# Designing a minibinder against the response regulatory domain of RpaA

How can a small helical protein hold on to a surface where greasy side chains lie among acidic and polar ones? Covering hydrocarbon is generally favorable, but any polar group covered along with it gives up water and needs a new partner. That is the problem at this site on the response regulatory domain of RpaA, a DNA-binding transcriptional regulator from Synechocystis sp. All structures and binding effects described here are computed, and none comes from a laboratory measurement.

Target sequence: RILIIDDDPAISDLVSINLEMAGYDVQQAVDGIKGQALAVQLQPDLIMLDLMLPKVDGFTVCQRLRRDERTADIPVLMLTALGQIQDKIQGFDSGADDYLTKPFDVEEMLARVRALL

Starting binder sequence: SNRVYRSSGRMFRTLDRMLRKYGRRYDEAVRAGDKAAAKYAFDMYHLAKFRKETLRRVMANFSEAVRRGDIAGIRFYARNHARVAQILADVVAQ

This is the structural model for those sequences.
């Protein structure tokens, strides 16, 4: 089961379609608050987390997931823009297991998902 | 179904036009030093690319299901085709 936390339905829906075709069960959350609640409730095998979320950014969400023993061990794949990885993340340990840089293609996304499961 | 294949042809042509359009707009924006326009064109180009790859994968799986007589697969991938068609129709309408 994969939980997608992303507020952009154009990308989130296409990602969901491709993951479902690859055989994964997918759930979506539109913000970090709902996403964190669903992570506790659903206990997904992987969280795909967009860095740019409304209200609470993806770094903060990832840190909260890691501090909560109920979700601390769930793999996190961070979805981010290239500049955000190079400039901001080097100064922080977000706790994410891997990063997927936008724009990405379907094959790259699937390969990173498979590696974390 | 012939309907899925005919619709896919139009969708691929639409997506190919989008890729050419935003590729040109990106090049123009970069030459003009217009960072906002370049970012918009870059994002639109790559979104069209992702949609095209998704459609390609849907059609490959649909065709394989048809070839095998996999009725459940045919229904599943036809539904996925309809989802991609709706996403594209929503983009065009905006």
């Amino acid at each position: 089961r994969i939980l997608i936390i992303d507020d952009d339905p154009a990308i989130s829906d296409l990602v969901s379609i491709n993951l479902e075709m690859a055989g994964y069960d997918v759930q979506q959350a539109v913000d970090g608050i709902k996403g964190q609640a669903l992570a506790v409730q659903l206990q997904p095998d992987l969280i795909m987390l967009d860095l740019m979320l409304p209200k609470v950014d993806g770094f903060t969400v990832c840190q909260r997931l890691r501090r909560d023993e109920r979700t601390a061990d769930i793999p996190v794949l961070m979805l981010t823009a290239l500049g955000q990885i190079q400039d901001k993340i080097q100064g922080f340990d977000s706790g994410a297991d891997d990063y997927l840089t936008k724009p990405f293609d379907v094959e790259e996304m699937l390969a990173r998902v498979r590696a974390l499961l | 179904s012939n309907r899925v294949y005919r619709s896919s042809g139009r969708m691929f042509r639409t997506l190919d036009r989008m890729l050419r359009k935003y590729g040109r707009r990106y090049d123009e924006a970069v030459r003009a030093g217009d960072k906002a326009a370049a970012k918009y064109a870059f994002d639109m180009y790559h979104l069209a690319k992702f949609r095209k790859e998704t459609l390609r994968r849907v059609m490959a799986n649909f065709s394989e299901a048809v070839r095998r007589g996999d009725i459940a697969g045919i229904r599943f991938y036809a539904r996925n085709h309809a989802r991609v068609a709706q996403i594209l129709a929503d983009v065009v309408a905006q």

The 94-residue binder faces the target with its second and third helices. Each round makes one or two substitutions in the running best, initially the starting design, and compares the variant with it. Target residues are marked as such, and all others belong to the binder.

1. What does F50S, in the second helix, do to the design? The variant ranks far lower and is dropped. F50 rests against target L14, F104, D105 and V106, whereas the serine variant has no reliably modelled binding position. A small polar side chain probably leaves this largely hydrophobic patch uncovered.

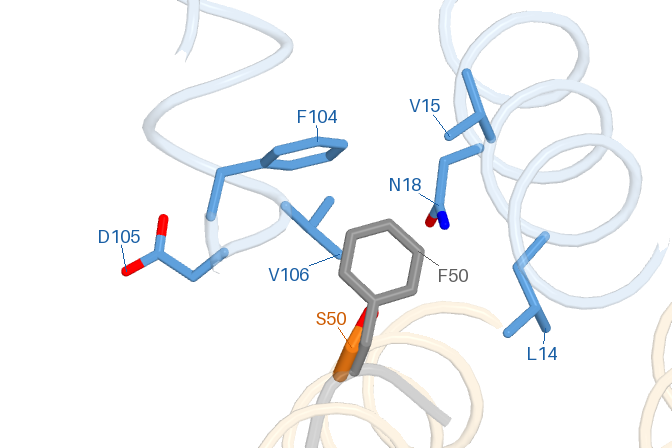
F50S overlaid on the earlier design's pose near target L14, F104 and V106, with the old side chain gray, the new one orange and target residues blue. Dashes in these pictures mark polar contacts in a single prediction; the description keeps to bonds found in a majority of the models.

2. How do F50K and R57L fare together? They rank far lower, and neither is kept. The pair removes both the ring at position 50 and the hydrogen bond from R57 to target N18, and no dependable complex emerges. Given round 1, losing the ring is a plausible cause, but the two effects cannot be separated here.

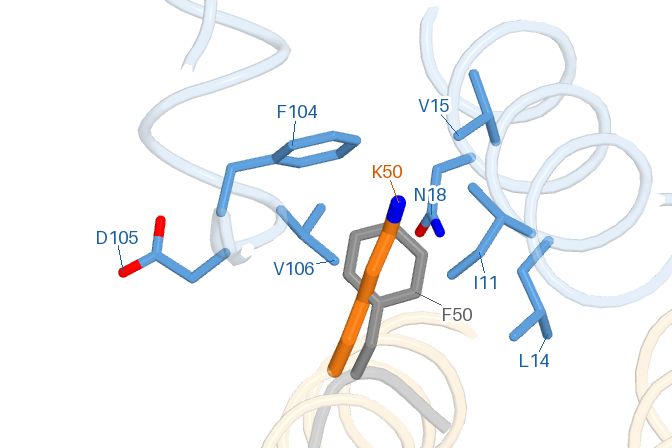
F50K overlaid on the earlier design's pose near target L14, F104, D105 and V106.

3. What happens when R57L is paired with I87M, in the third helix? Predicted binding tightens, and this variant becomes the running best. L57 keeps the arginine's contact with target V106 but gives up the hydrogen bond to target N18. M87 touches target L14, as isoleucine does, and also reaches target D13. Elsewhere, E53 gains a hydrogen bond to the backbone of target V106. Neither substitution can take the credit alone.

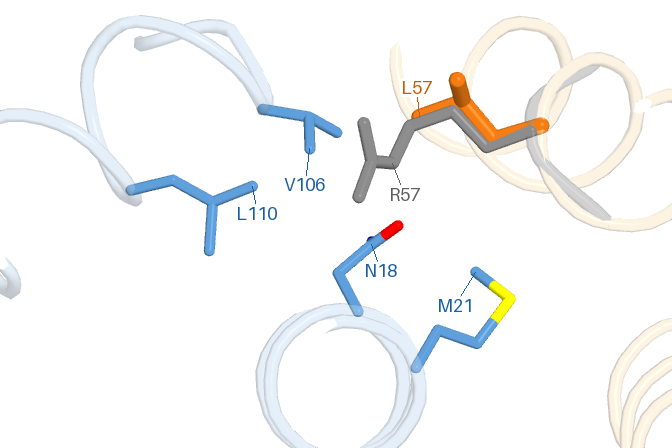
R57L beside target N18, M21 and V106.

4. Where does F50L land? It ranks lower, so phenylalanine stays. Leucine retains the contact with target D105 but loses target L14, F104 and V106, and a new salt bridge from K49 to target D105 does not make up the difference. Being hydrophobic seems insufficient here without the ring's reach and flat face.

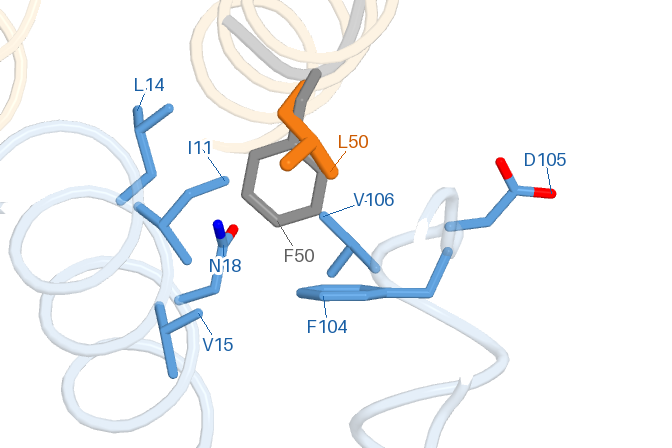
F50L among target L14, F104, D105 and V106.

5. What is the effect of F50A? The design is predicted to bind far more weakly and is discarded. The ring's contacts with target L14, F104, D105 and V106 give way to an uncertain placement of the binder. Alanine suits helices well, so the likely problem is that a methyl group fills too little space.

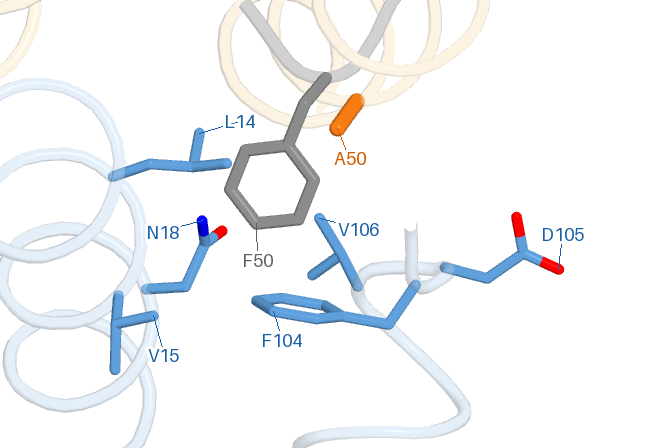
F50A with target L14, F104 and V106.

6. How does R51I, one position along the second helix, compare? It ranks higher and is carried forward. Both side chains lie against target L14, but isoleucine does so without bringing a charge, which may suit that leucine better. The neighboring F50 also trades its contact with target D105 for one with target V15, giving the ring more hydrophobic surroundings.

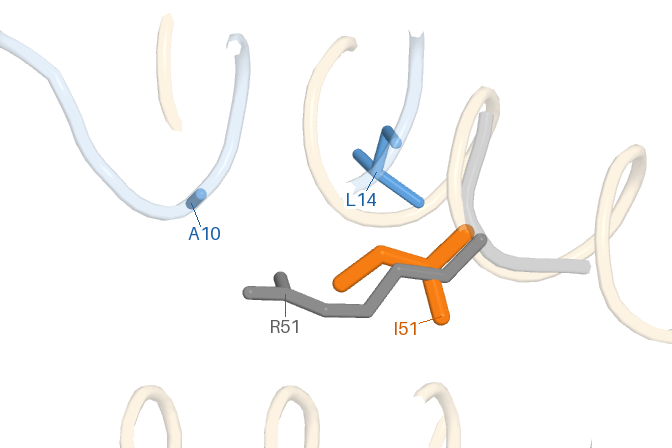
R51I next to target A10 and L14.

7. What comes of F50W? Binding is predicted to weaken, and the running best stands. Tryptophan keeps target L14, V15 and F104 and adds target I11, but loses target V106. E53 also loses its hydrogen bond to the backbone of target V106, and T54 stops packing against target N18. The larger ring appears to fit only at its neighbors' expense.

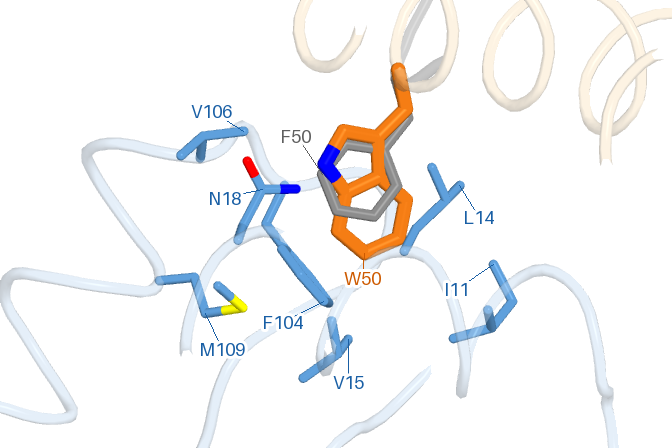
F50W among target I11, L14, V15, F104 and V106.

8. Does N61V, farther along the second helix, change the ranking? The variant ranks lower and is set aside. Asparagine and valine both merely graze target M21, while F76 loses its contact with that methionine. Valine thus adds no real packing, though these small changes do not firmly explain the decline.

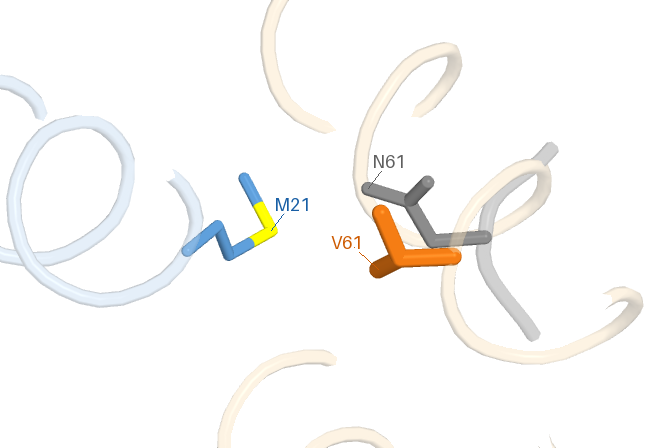
N61V near target M21.

9. What follows from L47D with T54D? This pair ranks far lower and is not retained. L47 sits just within reach of target A10, I11 and L14, while T54 contacts target L14 and hydrogen-bonds to target N18. With both aspartates, the complex cannot be modelled with confidence. Charges beside hydrophobic side chains on an already acidic surface are probably costly, but either substitution could be responsible.

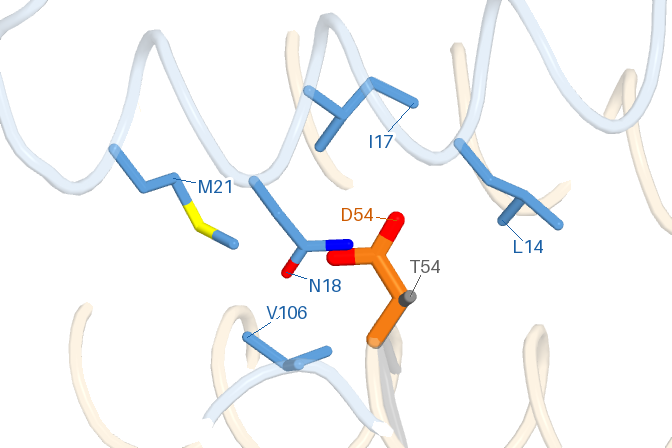
T54D overlaid on the earlier design's pose near target L14, I17 and N18.

10. How does the design respond to F42W? Its rank is about the same, and F42 remains. Either aromatic ring lies against P103 in a target loop. Tryptophan finds no further partner, which suggests that phenylalanine already covers what this spot offers.

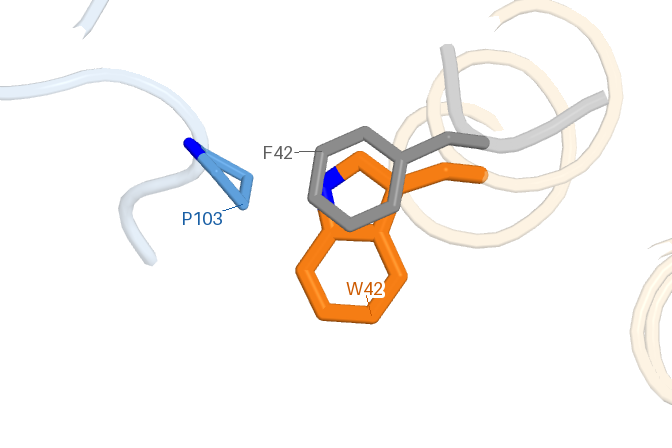
F42W against target P103.

11. What do T54Q and F76W do in combination? Predicted binding is far weaker, so both are dropped. In the running best, T54 sits by target L14 and N18, and F76 in the third helix lies over target E20 and M21. The variant yields no trustworthy binding geometry. Both replacements are bulkier and may crowd the target helix, although neither is tested alone.

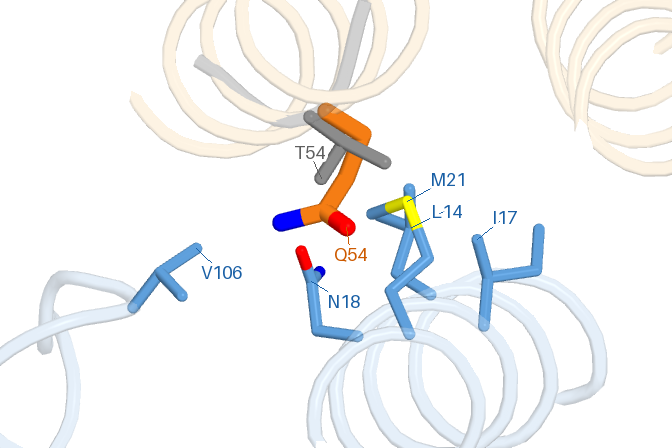
T54Q overlaid on the earlier design's pose near target L14, I17 and N18.

12. Where does L57I rank? It comes out roughly level, and leucine is kept. Isoleucine preserves the contact with target V106 and adds one with target M21. Shifting the side chain's branch point changes what it touches, but an extra contact need not improve a design.

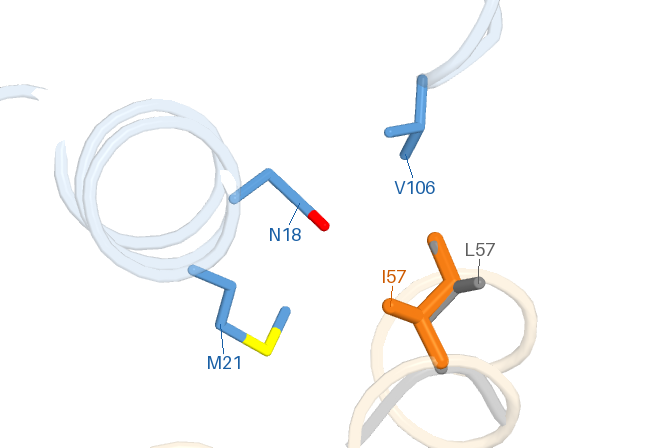
L57I beside target M21 and V106.

13. What does R20E, a charge reversal in the binder's first helix, do? Predicted binding is essentially unchanged, and the substitution is not adopted. Neither side chain makes lasting contact with the target, so the charge is probably too remote to matter.

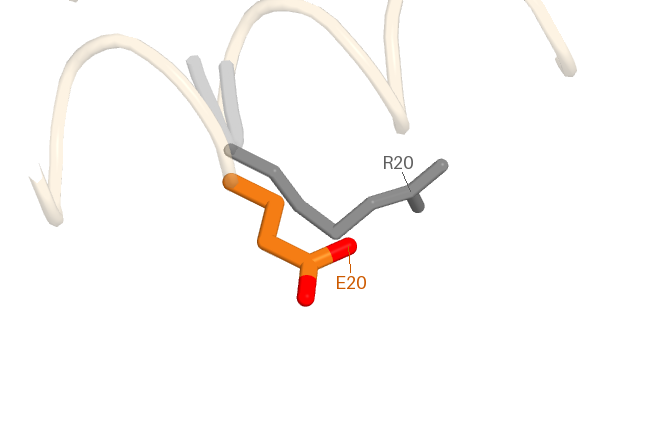
R20E, with no target residue close enough to be drawn.

14. How does V58I, in the second helix, perform? It ranks about even with the running best, which keeps valine. Both side chains lean on target M21, so the added carbon appears tolerated but unnecessary. R83 gains a salt bridge to target D13 without any clear benefit.

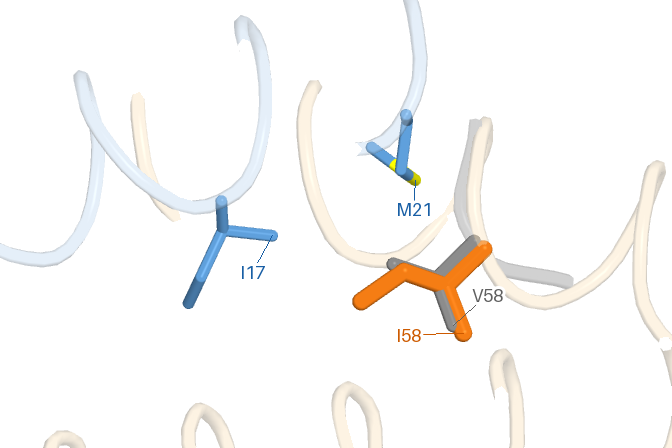
V58I near target I17 and M21.

15. What is the result of M87V? The variant is predicted to bind more tightly and takes over as the running best. Valine keeps the methionine's contacts with target D13 and L14 and adds target A10. Elsewhere, L47 settles against target A10, V84 meets target I17, and R83 hydrogen-bonds to target S16. The shorter side chain may let both binder helices sit closer to the target.

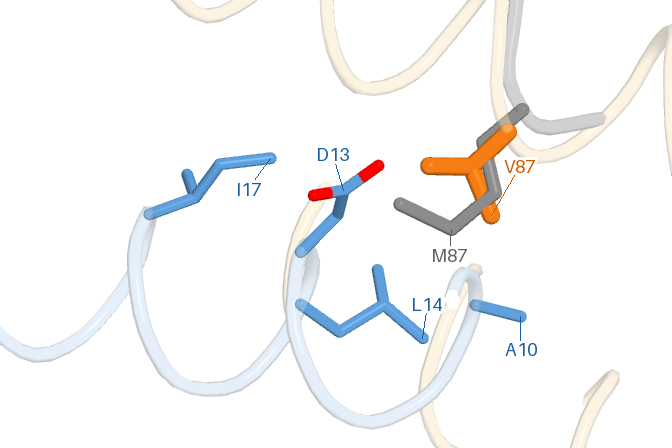
M87V among target A10, D13, L14 and I17.

16. How do E53H and N61Y compare as a pair? They rank lower, and neither goes forward. Histidine removes the like-charge pairing of E53 with target D105 and still touches target V106, but it loses the hydrogen bond to that valine's backbone and the packing against target D105. Y61 makes fuller contact with target M21 than asparagine does. The lost interactions may outweigh these gains, yet position 61 could also be responsible, since round 8 shows a decline there too.

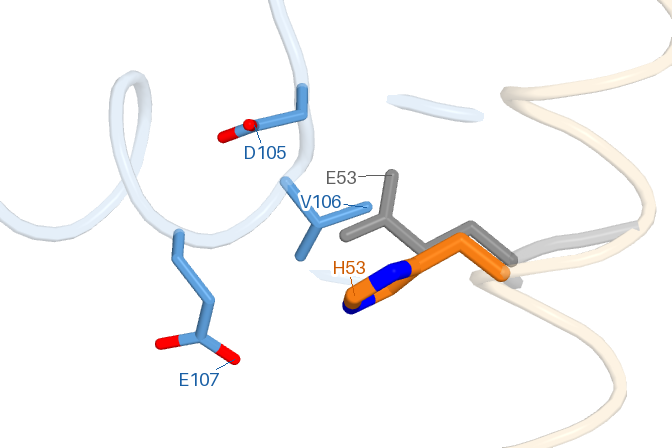
E53H beside target D105, V106 and E107.

17. What does R83H, in the third helix, bring? The ranking hardly moves, and arginine stays. R83 forms a salt bridge with target E20 and a hydrogen bond with target S16, whereas histidine touches and hydrogen-bonds to target D13. Both contact target I17. One set of polar partners seems able to replace the other, even though F76 slips away from target M21.

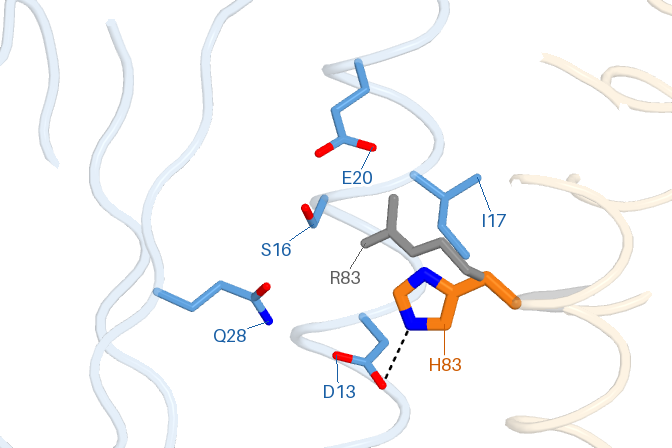
R83H near target D13, S16, I17 and E20.

18. What happens with L57R, which restores the starting residue? Predicted binding stays about the same, so leucine remains. Arginine keeps the contact with target V106 and regains the hydrogen bond to target N18, perhaps offset by the cost of drawing a charged group out of water. In this background, position 57 shows no clear preference between the two.

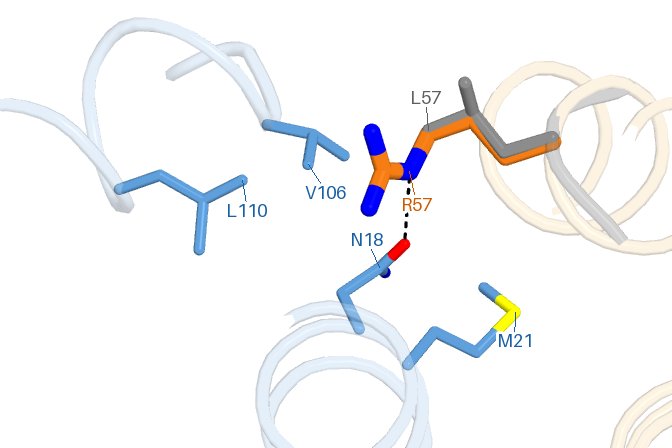
L57R beside target N18, M21 and V106.

The best design overall comes from round 15 and differs from the start by R51I, R57L and I87V. It ranks far higher than the starting design, and its interface is predicted with confidence.

Final binder sequence: SNRVYRSSGRMFRTLDRMLRKYGRRYDEAVRAGDKAAAKYAFDMYHLAKFIKETLRLVMANFSEAVRRGDIAGIRFYARNHARVAQVLADVVAQ

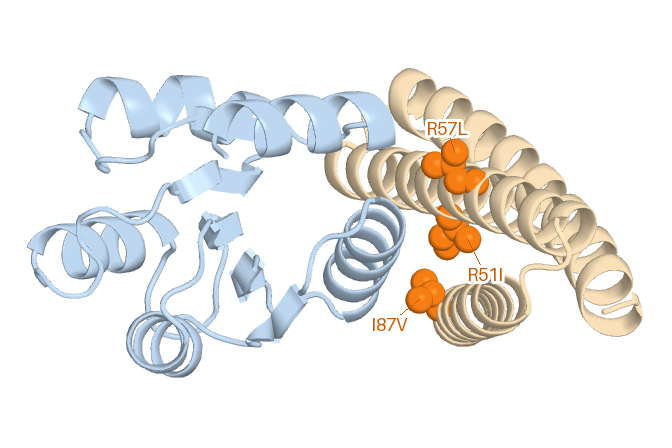
The whole final complex, with the target pale blue, the binder pale orange and the side chains that differ from the start as orange spheres.

What, then, does this target want from a binder? Above all, the predictions favor phenylalanine at position 50, spanning target L14, V15, F104 and V106. Serine and alanine fare far worse, and neither leucine nor tryptophan matches it. Around target L14 they favor compact hydrophobic side chains: isoleucine over arginine at 51, and valine over methionine at 87.

The models also support keeping T54, hydrogen-bonded to target N18, and E53, hydrogen-bonded to the backbone of target V106, though both are changed only in pairs. F42 and H46 cover target P103, while V58, F76 and Y77 gather around target M21. Positions 42, 57, 58 and 83 tolerate the alternatives tried.

The predictions argue against valine at 61, aspartates at both 47 and 54, and the combinations T54Q with F76W and E53H with N61Y. Overall, they favor a close hydrophobic fit that preserves the neighboring hydrogen bonds over added bulk or extra salt bridges.